A minibinder against MinC

A protein surface that mixes aliphatic and aromatic side chains with charged and polar groups poses a double problem: a partner must cover the nonpolar parts while compensating any polar group it deprives of water. The surface considered here belongs to the probable septum site-determining protein MinC of Lysinibacillus sphaericus.

Target sequence: MKKQLVNMKGTKDGFVLRLDDQCAYSDLVEELKKKVLEGGIDGKVDVQLYLGYRYCTDEQIDELIHIVQETEQLIVASVQSEVLTVHESNQKMIESQQDTYLGVVRSGQILRSSGDIIIVGNVNPNGRVEAGGNVYVLGKLKGIVHAGVQGNKEAIIAASQFEATHIMIADQVEAMSDEHVKEINQAEMTCAFIGYDGRITYDQIHALKNIRPLLNVSKGGS

Starting binder, 73 residues: GYEIFEDIIKDEDGKEYYVRVKYPKGSALLLFLILLILNDKDLKKEYIKAIKKLKSTQKAFEKVVEEFLNKYN

The predicted pose of the binder on its target:
Amino acid sequence: MKKQLVNMKGTKDGFVLRLDDQCAYSDLVEELKKKVLEGGIDGKVDVQLYLGYRYCTDEQIDELIHIVQETEQLIVASVQSEVLTVHESNQKMIESQQDTYLGVVRSGQILRSSGDIIIVGNVNPNGRVEAGGNVYVLGKLKGIVHAGVQGNKEAIIAASQFEATHIMIADQVEAMSDEHVKEINQAEMTCAFIGYDGRITYDQIHALKNIRPLLNVSKGGS
Amino acid sequence: GYEIFEDIIKDEDGKEYYVRVKYPKGSALLLFLILLILNDKDLKKEYIKAIKKLKSTQKAFEKVVEEFLNKYN
């Protein structure tokens, strides 16, 4: 019997697309393209991509996923490998160095981190966030935020909707007036940082300044 | 080191995409940008377009981030 390099099997947990782990990668890619294009599949089907004992680089995994999904009839729901299973287990045991908070920072609540913090949710009025590093909010930032609480003047504050009433970076403090807050409320994807003049400055997140802490520019005074 | 972000996202038509993005360990900025791109309607559209063109969720992310962070510079 001629061995198939690509084999799709139905299971109780869904479909598995098994890829031969002994053949050359280029031969696998060529056969996978043919198998996907053989056609006759109507509707959309989730598959697990199973690599066996073949080590694939991240680029190779991306290529395989793209090939499978090219006709939009198959969706790769997961990638499983005897080799990647060990690697994935090691990666899951590596802890993140930043804190991530899912939820609302409520009035009277104080959320603190010694490093950077990512908030997925809103910071409500009179909610307070304090970070040793940067503060990132995926949501509406209202209330009180302090980045770089130990003196890091390069710290930034970024939000999807920037409506904070009190902004502090290191030793710089800015309380927003009602009219000032209204001007900023239209600035989606806004960040705050200490600018060249040593004062808190605002810009959109897409400005290069978000990747380069502006860091060094506030020393020496004017 | 690196960390790997994985998720399944949907386009406006309900088509699902398996996203796998490697980013430097401890980079809160890059993790935030991943989350921002996947949750903003316009950025997510650009990301999916880039996935189709470049055939890589990693390269697509890098392109969208570069374009987003270097726009008009």
């Amino acid at each position: 019997m001629k061995k198939q390099l690509v084999n799709m099997k139905g299971t109780k947990d869904g479909f598995v697309l098994r890829l031969d782990d002994q053949c050359a990668y280029s031969d696998l890619v060529e056969e996978l393209k043919k198998k996907v294009l053989e056609g006759g599949i109507d509707g959309k089907v989730d598959v697990q991509l199973y690599l066996g004992y073949r080590y694939c680089t991240d680029e190779q995994i991306d290529e395989l996923i793209h090939i499978v999904q090219e006709t939009e009839q198959l969706i790769v729901a997961s990638v499983q490998s005897e080799v990647l299973t060990v690697h994935e287990s090691n990666q899951k045991m590596i802890e993140s160095q930043q804190d991530t908070y899912l939820g609302v920072v409520r009035s009277g609540q104080i959320l603190r981190s010694s490093g950077d913090i990512i908030i997925v949710g809103n910071v409500n009025p009179n909610g307070r966030v304090e970070a040793g590093g940067n503060v990132y909010v995926l949501g509406k930032l209202k209330g009180i935020v302090h980045a770089g609480v130990q003196g890091n003047k390069e710290a930034i504050i970024a939000a999807s909707q920037f409506e904070a009433t009190h902004i502090m970076i290191a030793d710089q403090v800015e309380a927003m007036s009602d009219e000032h807050v209204k001007e900023i409320n239209q600035a989606e994807m806004t960040c705050a940082f200490i600018g060249y003049d040593g004062r808190i400055t605002y810009d959109q997140i897409h400005a290069l300044k978000n990747i380069r802490p502006l860091l060094n520019v506030s020393k020496g005074g004017s | 080191g690196y960390e790997i972000f994985e998720d399944i996202i949907k386009d406006e038509d309900g088509k699902e995409y398996y996203v796998r993005v490697k980013y430097p360990k401890g980079s809160a900025l890059l993790l935030f940008l991943i989350l921002l791109i996947l949750n903003d309607k316009d950025l997510k559209k650009e990301y999916i377009k880039a996935i189709k063109k470049l055939k890589s969720t990693q390269k697509a992310f890098e392109k969208v981030v570069e374009e987003f962070l270097n726009k008009y510079n």

Nothing here is measured; all structures and binding effects are computational predictions. Each mutant is made from, and compared with, the best design so far. Substituted residues are always the binder's, and the partners they touch are the target's.

The first mutant is Tyr18Phe + Ala28Met. Tyr18, on the second strand, touches target Ile65, Val76 and Val79; Ala28, in the first helix, touches Gln98, Asp116, Ile118 and Tyr136. The predicted call: worse. Phe18 trades Val79 for Ala77 and Ser78, and Met28 adds Ile117. These contacts do not explain the loss.

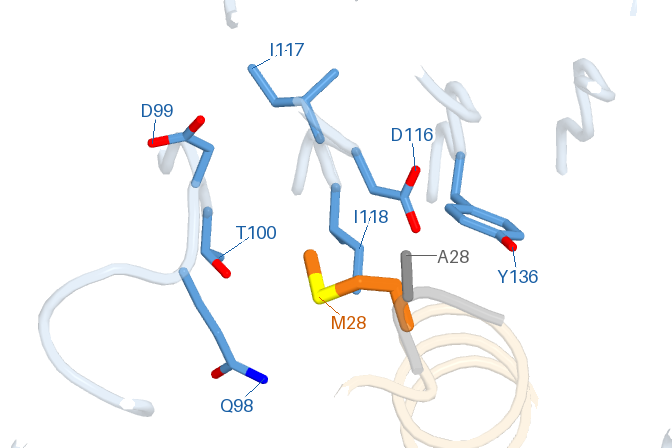
Ala28Met near target Asp116, Ile118 and Tyr136, with the old side chain gray, the new one orange and target residues blue. These views use one predicted model apiece and draw its polar contacts as dashes; the description keeps to bonds found in a majority of the models.

Lys55His + Asn70Trp replaces a loop lysine that grazes target Asp62, Glu63 and His66, and a third-helix asparagine without a regular partner. Predicted binding remains comparable. His55 is free, and Trp70 meets target Ile205, His206, Leu208 and Lys209, but the binder moves and sheds other contacts, perhaps cancelling any benefit.

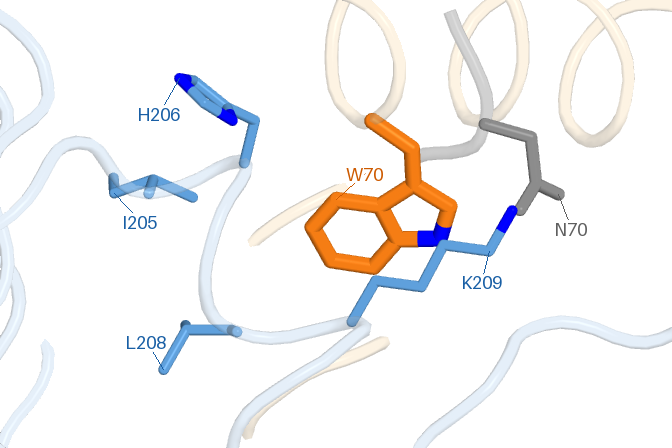
Asn70Trp with target Ile205, His206, Leu208 and Lys209.

Ser56Tyr + Asn73Ile alters a loop serine hydrogen-bonded to target Asp62 and the unengaged terminal residue. In this mutant, modelled binding is about as strong as before. In a shifted pose, Tyr56 loses Asp62 while Ile73 finds Lys209, possibly an even exchange.

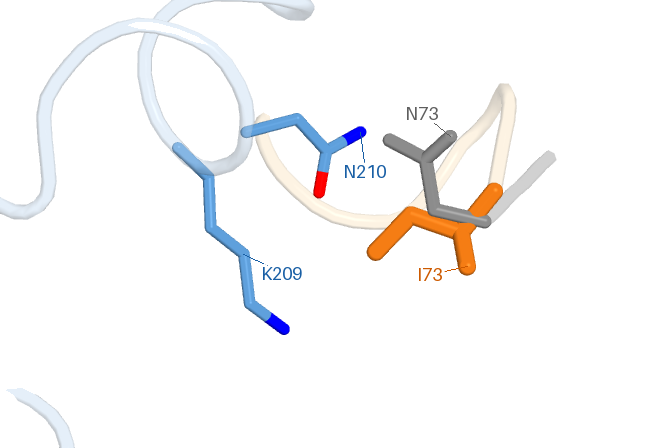
Asn73Ile near target Lys209 and Asn210, with the old binder laid onto the new pose.

Arg20Val + Phe68Arg removes a strand arginine that pairs with target Asp58 and touches Ile61, and a third-helix ring resting against Ile205 and His206. The computed verdict is a large loss, with no reliable placement of the binder. Losing the salt bridge, putting charge where the ring sat, or both could be responsible.

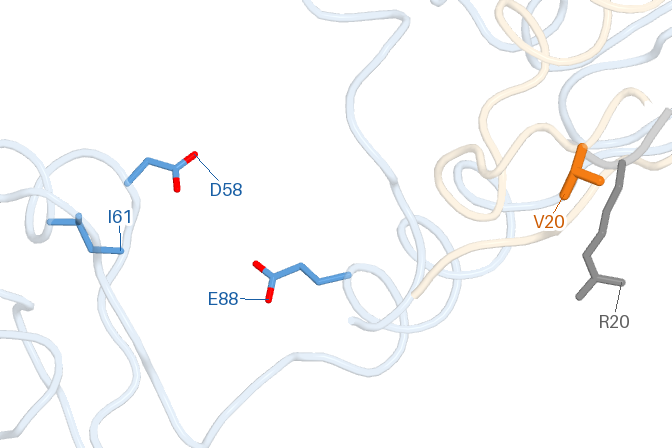
Arg20Val with target Asp58, Ile61 and Glu88.

Ala28Ser + Leu69Phe changes the alanine beside target Asp116 and a third-helix leucine touching His206. The prediction: better, and both substitutions are carried forward. The binder repositions, Ser28 hydrogen-bonds to Gln98 and Asp116, and Phe69 spans His206 and Lys209. A broad ring plausibly suits the histidine and the lysine's methylene chain, but this pair alone cannot assign credit.

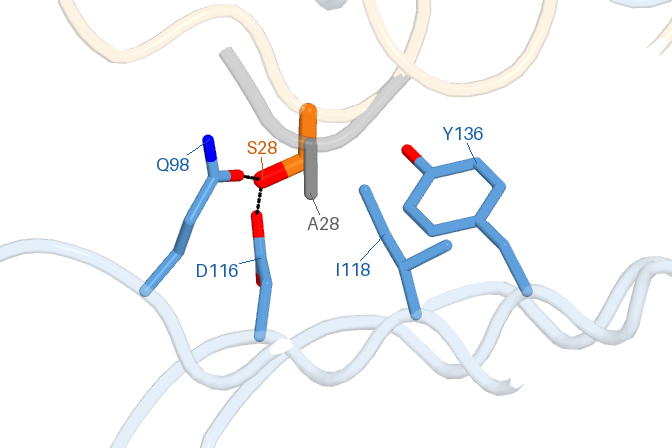
Ala28Ser with target Gln98, Asp116, Ile118 and Tyr136.

Ser28Leu removes the hydroxyl bonded to target Gln98 and Asp116. Binding is expected to stay about the same. In an adjusted pose, Leu28 touches Asp99, Asp116, Ile117, Ile118 and Tyr136, suggesting that the hydrogen bonds are dispensable or replaceable by packing. Serine stays.

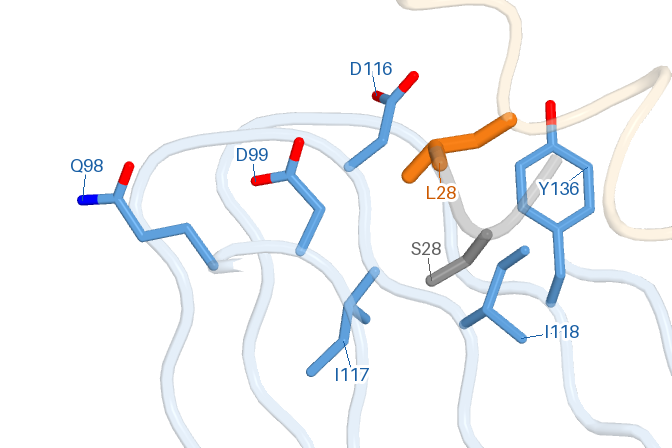
Ser28Leu with target Asp99, Asp116, Ile117, Ile118 and Tyr136.

Tyr18Lys + Phe69Leu replaces a tyrosine now out of contact and the ring against target His206 and Lys209. This mutant's predicted binding is weaker than that of the best design so far. Lys18 finds no partner; as the binder shifts, Leu69 keeps His206 but trades Lys209 for Val217. The missing ring is the likelier cause.

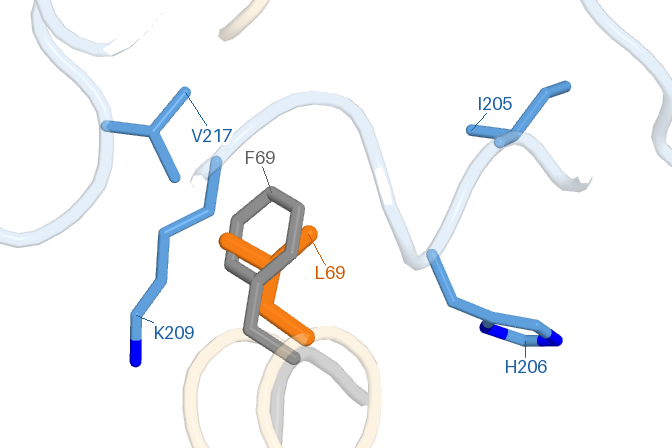
Phe69Leu near target His206, Lys209 and Val217, with the old binder laid onto the new pose.

Phe68Thr changes only the ring lying against target Ile205 and His206. The predicted verdict is a large loss, and no dependable complex emerges. Small, polar threonine probably cannot cover this surface, which points to Phe68 as an anchor and could also account for the earlier arginine result.

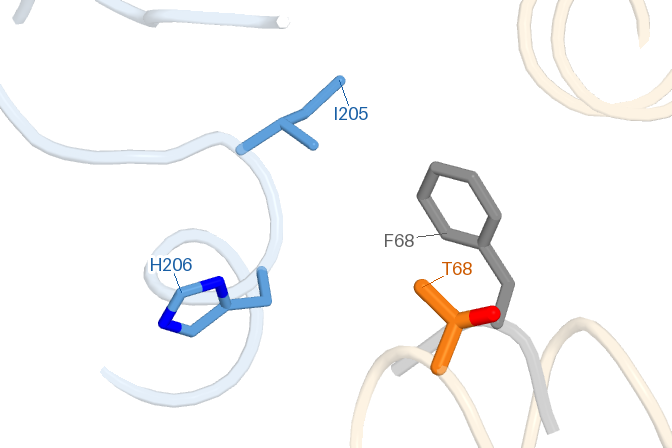
Phe68Thr with target Ile205 and His206.

Gly26Thr adds a side chain in the loop before the first helix, where glycine has no lasting contact. The computed call: no real difference. The pose changes and Thr26 reaches the target's terminal Ser222, a contact apparently worth little.

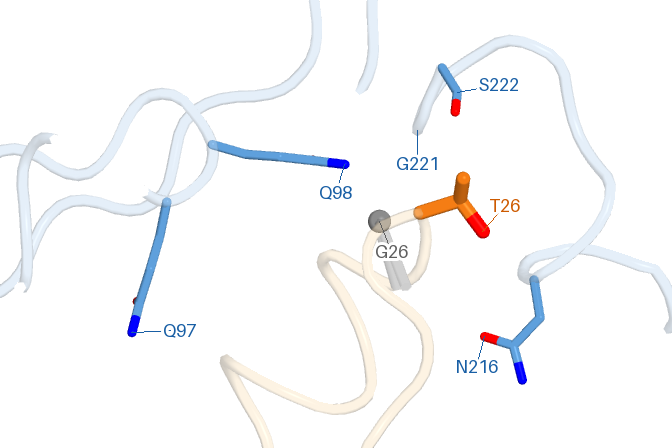
Gly26Thr with target Gln98, Asn216 and Ser222.

Tyr18Lys + Asn39Phe alters the unengaged tyrosine and a first-helix asparagine touching target Leu138. Predicted binding improves slightly, and both substitutions are kept. Lys18 remains free, while Phe39, in a shifted pose, meets Val120 and Leu138. A ring plausibly suits these aliphatic partners better than an amide, although its effect is not isolated.

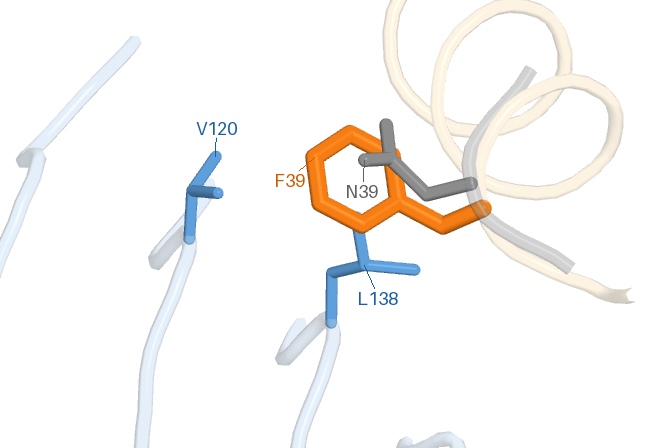
Asn39Phe with target Val120 and Leu138.

Gly1Thr + Phe69Gln changes the first residue, which brushes target Ser222, and the ring spanning His206 and Lys209. In this mutant, the modelled association is weaker. Thr1 hydrogen-bonds to Ser218 and Ser222, but Gln69 retains only Lys209, and binder Phe68 loses target Ile205. Loosened packing along the third helix may outweigh the new bonds.

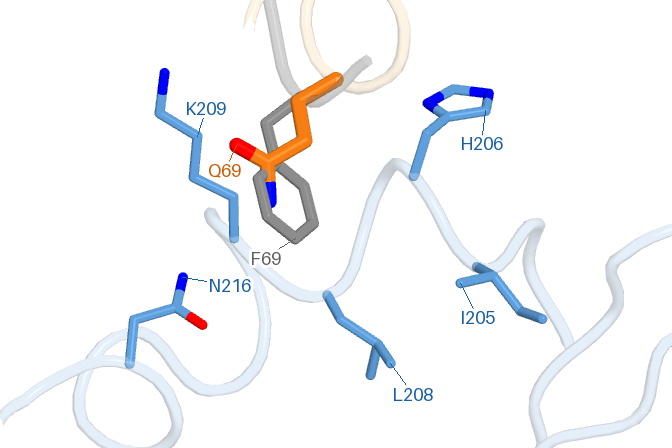
Phe69Gln with target Ile205, His206 and Lys209.

Ser28Ala deletes the hydroxyl from a serine that bonds to target Asp116 and touches Tyr136. The computed verdict is neutral, and serine is retained. The binder resettles with Ala28 against Asp116, Ile118 and Tyr136. Since this reversal costs little, the earlier gain from Ala28Ser + Leu69Phe probably comes mainly from the phenylalanine.

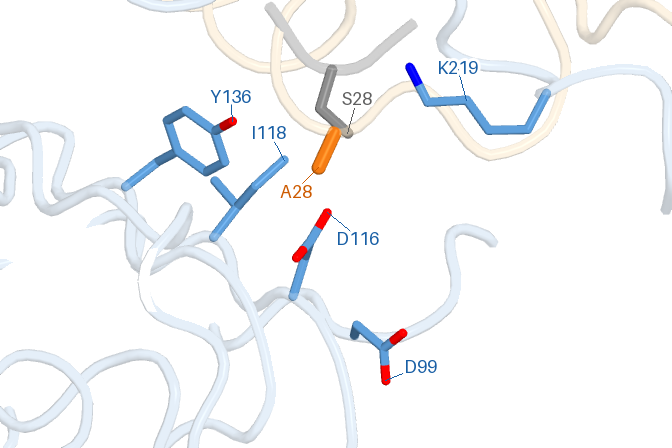
Ser28Ala with target Asp116, Ile118 and Tyr136.

Gly26Trp replaces the loop glycine, which now only skims target Lys219. The predicted call: better, making this the best design so far. Trp26 lies along Asn216, Val217 and Ser218, although binder Phe39 loses target Val120. The large indole presumably covers a stretch of target loop that threonine is too small to span.

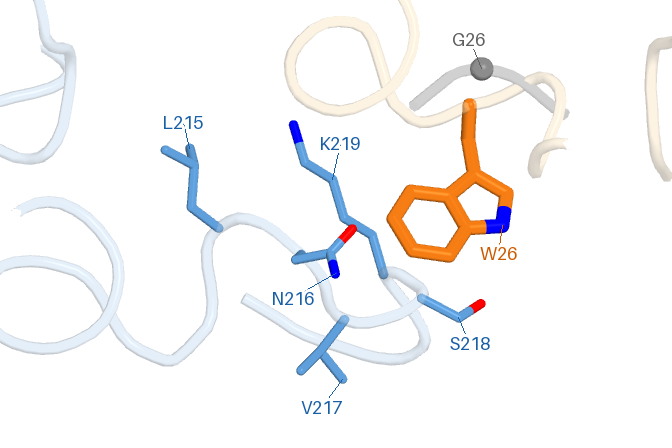
Gly26Trp with target Asn216, Val217 and Ser218.

Leu31Trp + Tyr72His changes a first-helix leucine on target Ile118 and a third-helix tyrosine that hydrogen-bonds to Asp203 and touches His206 and Ala207. Predicted binding deteriorates slightly. Trp31 keeps Ile118, adds Ile94 and Gln97, and bonds to Thr100, whereas His72 disengages. The tyrosine's contacts may be worth a little more than those gained.

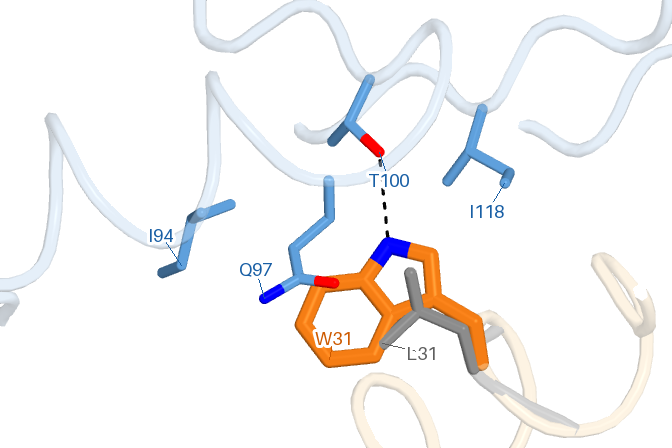
Leu31Trp near target Ile94, Gln97, Thr100 and Ile118, with the old binder laid onto the new pose.

Phe39Lys + Asp40Phe alters neighbours that touch target Leu138 and Met189, respectively. This mutant is expected to bind far more weakly. Lys39 stays beside Leu138, and Phe40 leaves Met189 for Leu138 and Ser160. Charge next to leucine may be costly, as may binder Tyr72's lost bond to target Asp203, but the causes cannot be separated.

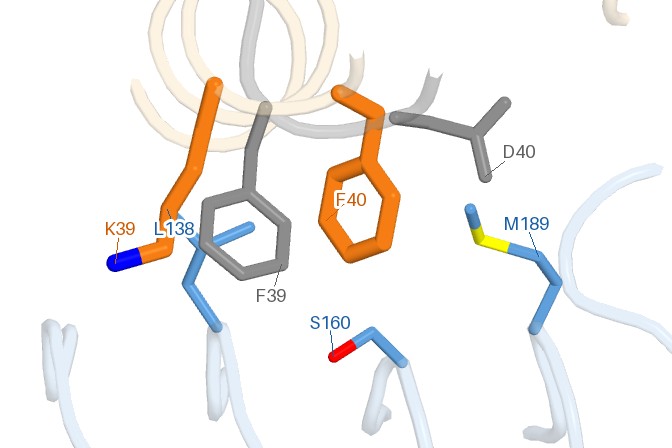
Phe39Lys + Asp40Phe with target Leu138, Ser160 and Met189.

Lys44Leu + Lys55Gly replaces lysines in the second helix and a loop, neither in sustained contact with the target. The predicted verdict is a loss. Neither new residue engages the target, so direct contacts offer no explanation; an effect on the binder's own fold or charge is possible.

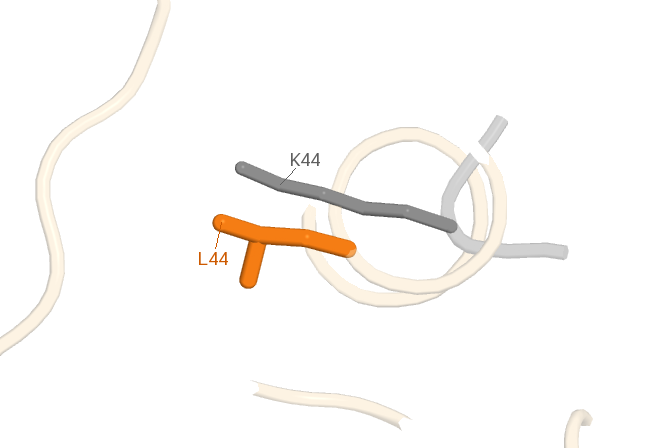
Lys44Leu, with no target residue close enough to be drawn.

Ser27Thr + Phe39Val changes a loop serine hydrogen-bonded to target Asn216 and the ring on Leu138. The computed call: worse. The binder moves, Thr27 only grazes Gln98 and Asn216, and Val39 sits against Glu82, Val83 and Leu84. Binder Trp26 also leaves the target loop, so either branched side chain may be disturbing the wider fit.

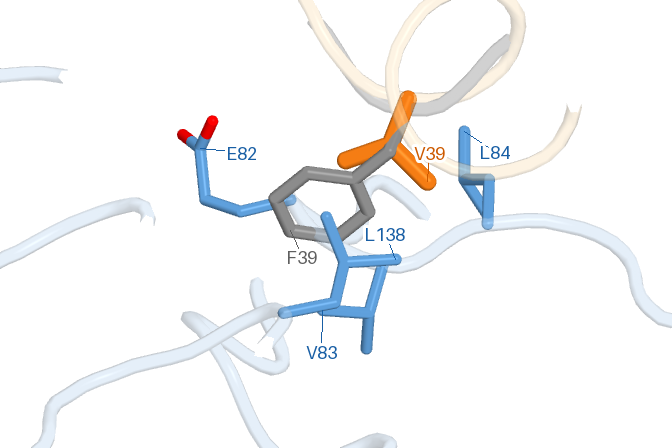
Phe39Val with target Glu82, Val83, Leu84 and Leu138, the old binder laid onto the new pose.

Leu35Trp + Lys71Gln replaces a first-helix leucine loosely touching target Ile118, Val120 and Leu138, and a third-helix lysine against His206. Modelled binding deteriorates. Trp35 reaches Leu102 and Val120, and Gln71 hydrogen-bonds to His206, while binder Tyr72 switches from target Asp203 to Gln204. That switch might matter, but the contacts give no clear cause.

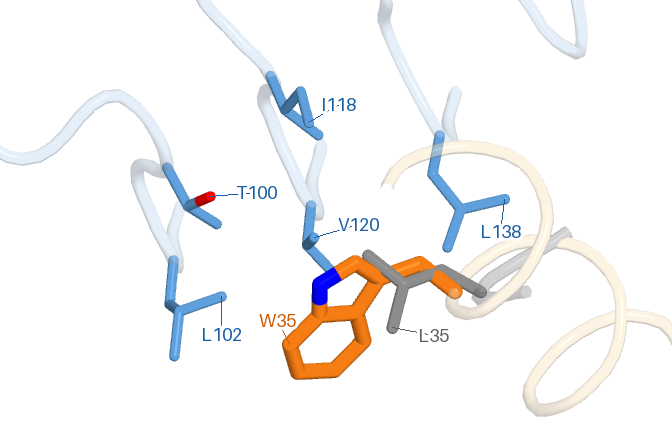
Leu35Trp with target Leu102, Ile118, Val120 and Leu138.

Leu36Val + Phe69Asn changes a first-helix leucine on target Leu138 and Met189, and the ring on His206 and Lys209. In this mutant, predicted binding is far weaker. Val36 keeps both partners, but Asn69 loses Lys209, and the displaced binder gives up contacts with target Leu215, Asn216 and Ser218. The result fits the other replacements of Phe69, though the shorter valine may contribute.

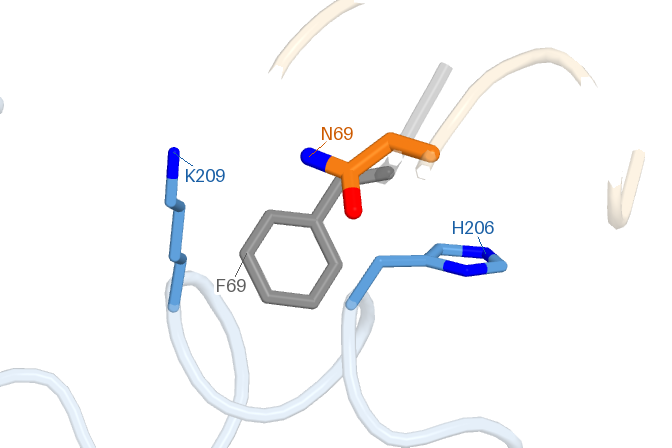
Phe69Asn near target His206 and Lys209, with the old binder laid onto the new pose.

The best design overall carries Tyr18Lys + Gly26Trp + Ala28Ser + Asn39Phe + Leu69Phe. It is predicted to bind far better than the starting design, and its interface is modelled with moderate confidence.

Final sequence: GYEIFEDIIKDEDGKEYKVRVKYPKWSSLLLFLILLILFDKDLKKEYIKAIKKLKSTQKAFEKVVEEFFNKYN

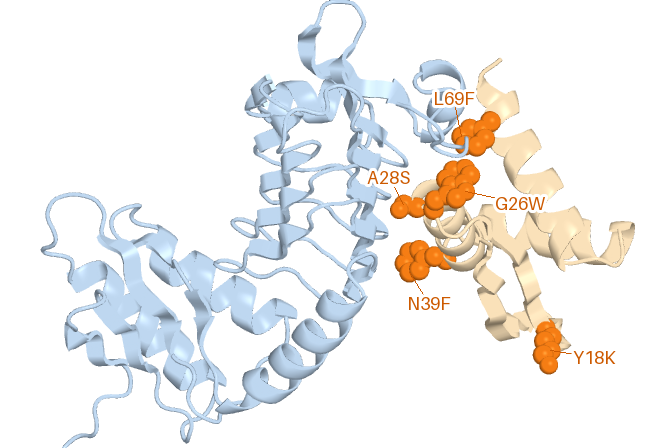
The final complex, with the target pale blue, the binder pale orange and side chains that differ from the start as orange spheres.

The predictions favor a binder that presents aromatic side chains to the target's helix around His206. Binder Phe68 covers target Ile205 and His206, Phe69 spans His206 and Lys209, and Tyr72, on weaker evidence, helps by bonding to Asp203. A large ring is also favored at binder position 26, where tryptophan lies along the target loop from Asn216 to Ser218.

Against the target's strand residues Ile118, Tyr136 and Leu138, the favored design places a nonpolar helical face of Leu29, Leu31, Phe32, Leu36 and Phe39, although none of these is tested alone. Binder position 28 is permissive, accepting serine, alanine or leucine about equally. The predictions argue against smaller or polar residues at binder positions 68 and 69 and, less certainly, lysine or valine at 39. They give little reward for new contacts that come at the expense of the existing aromatic ones.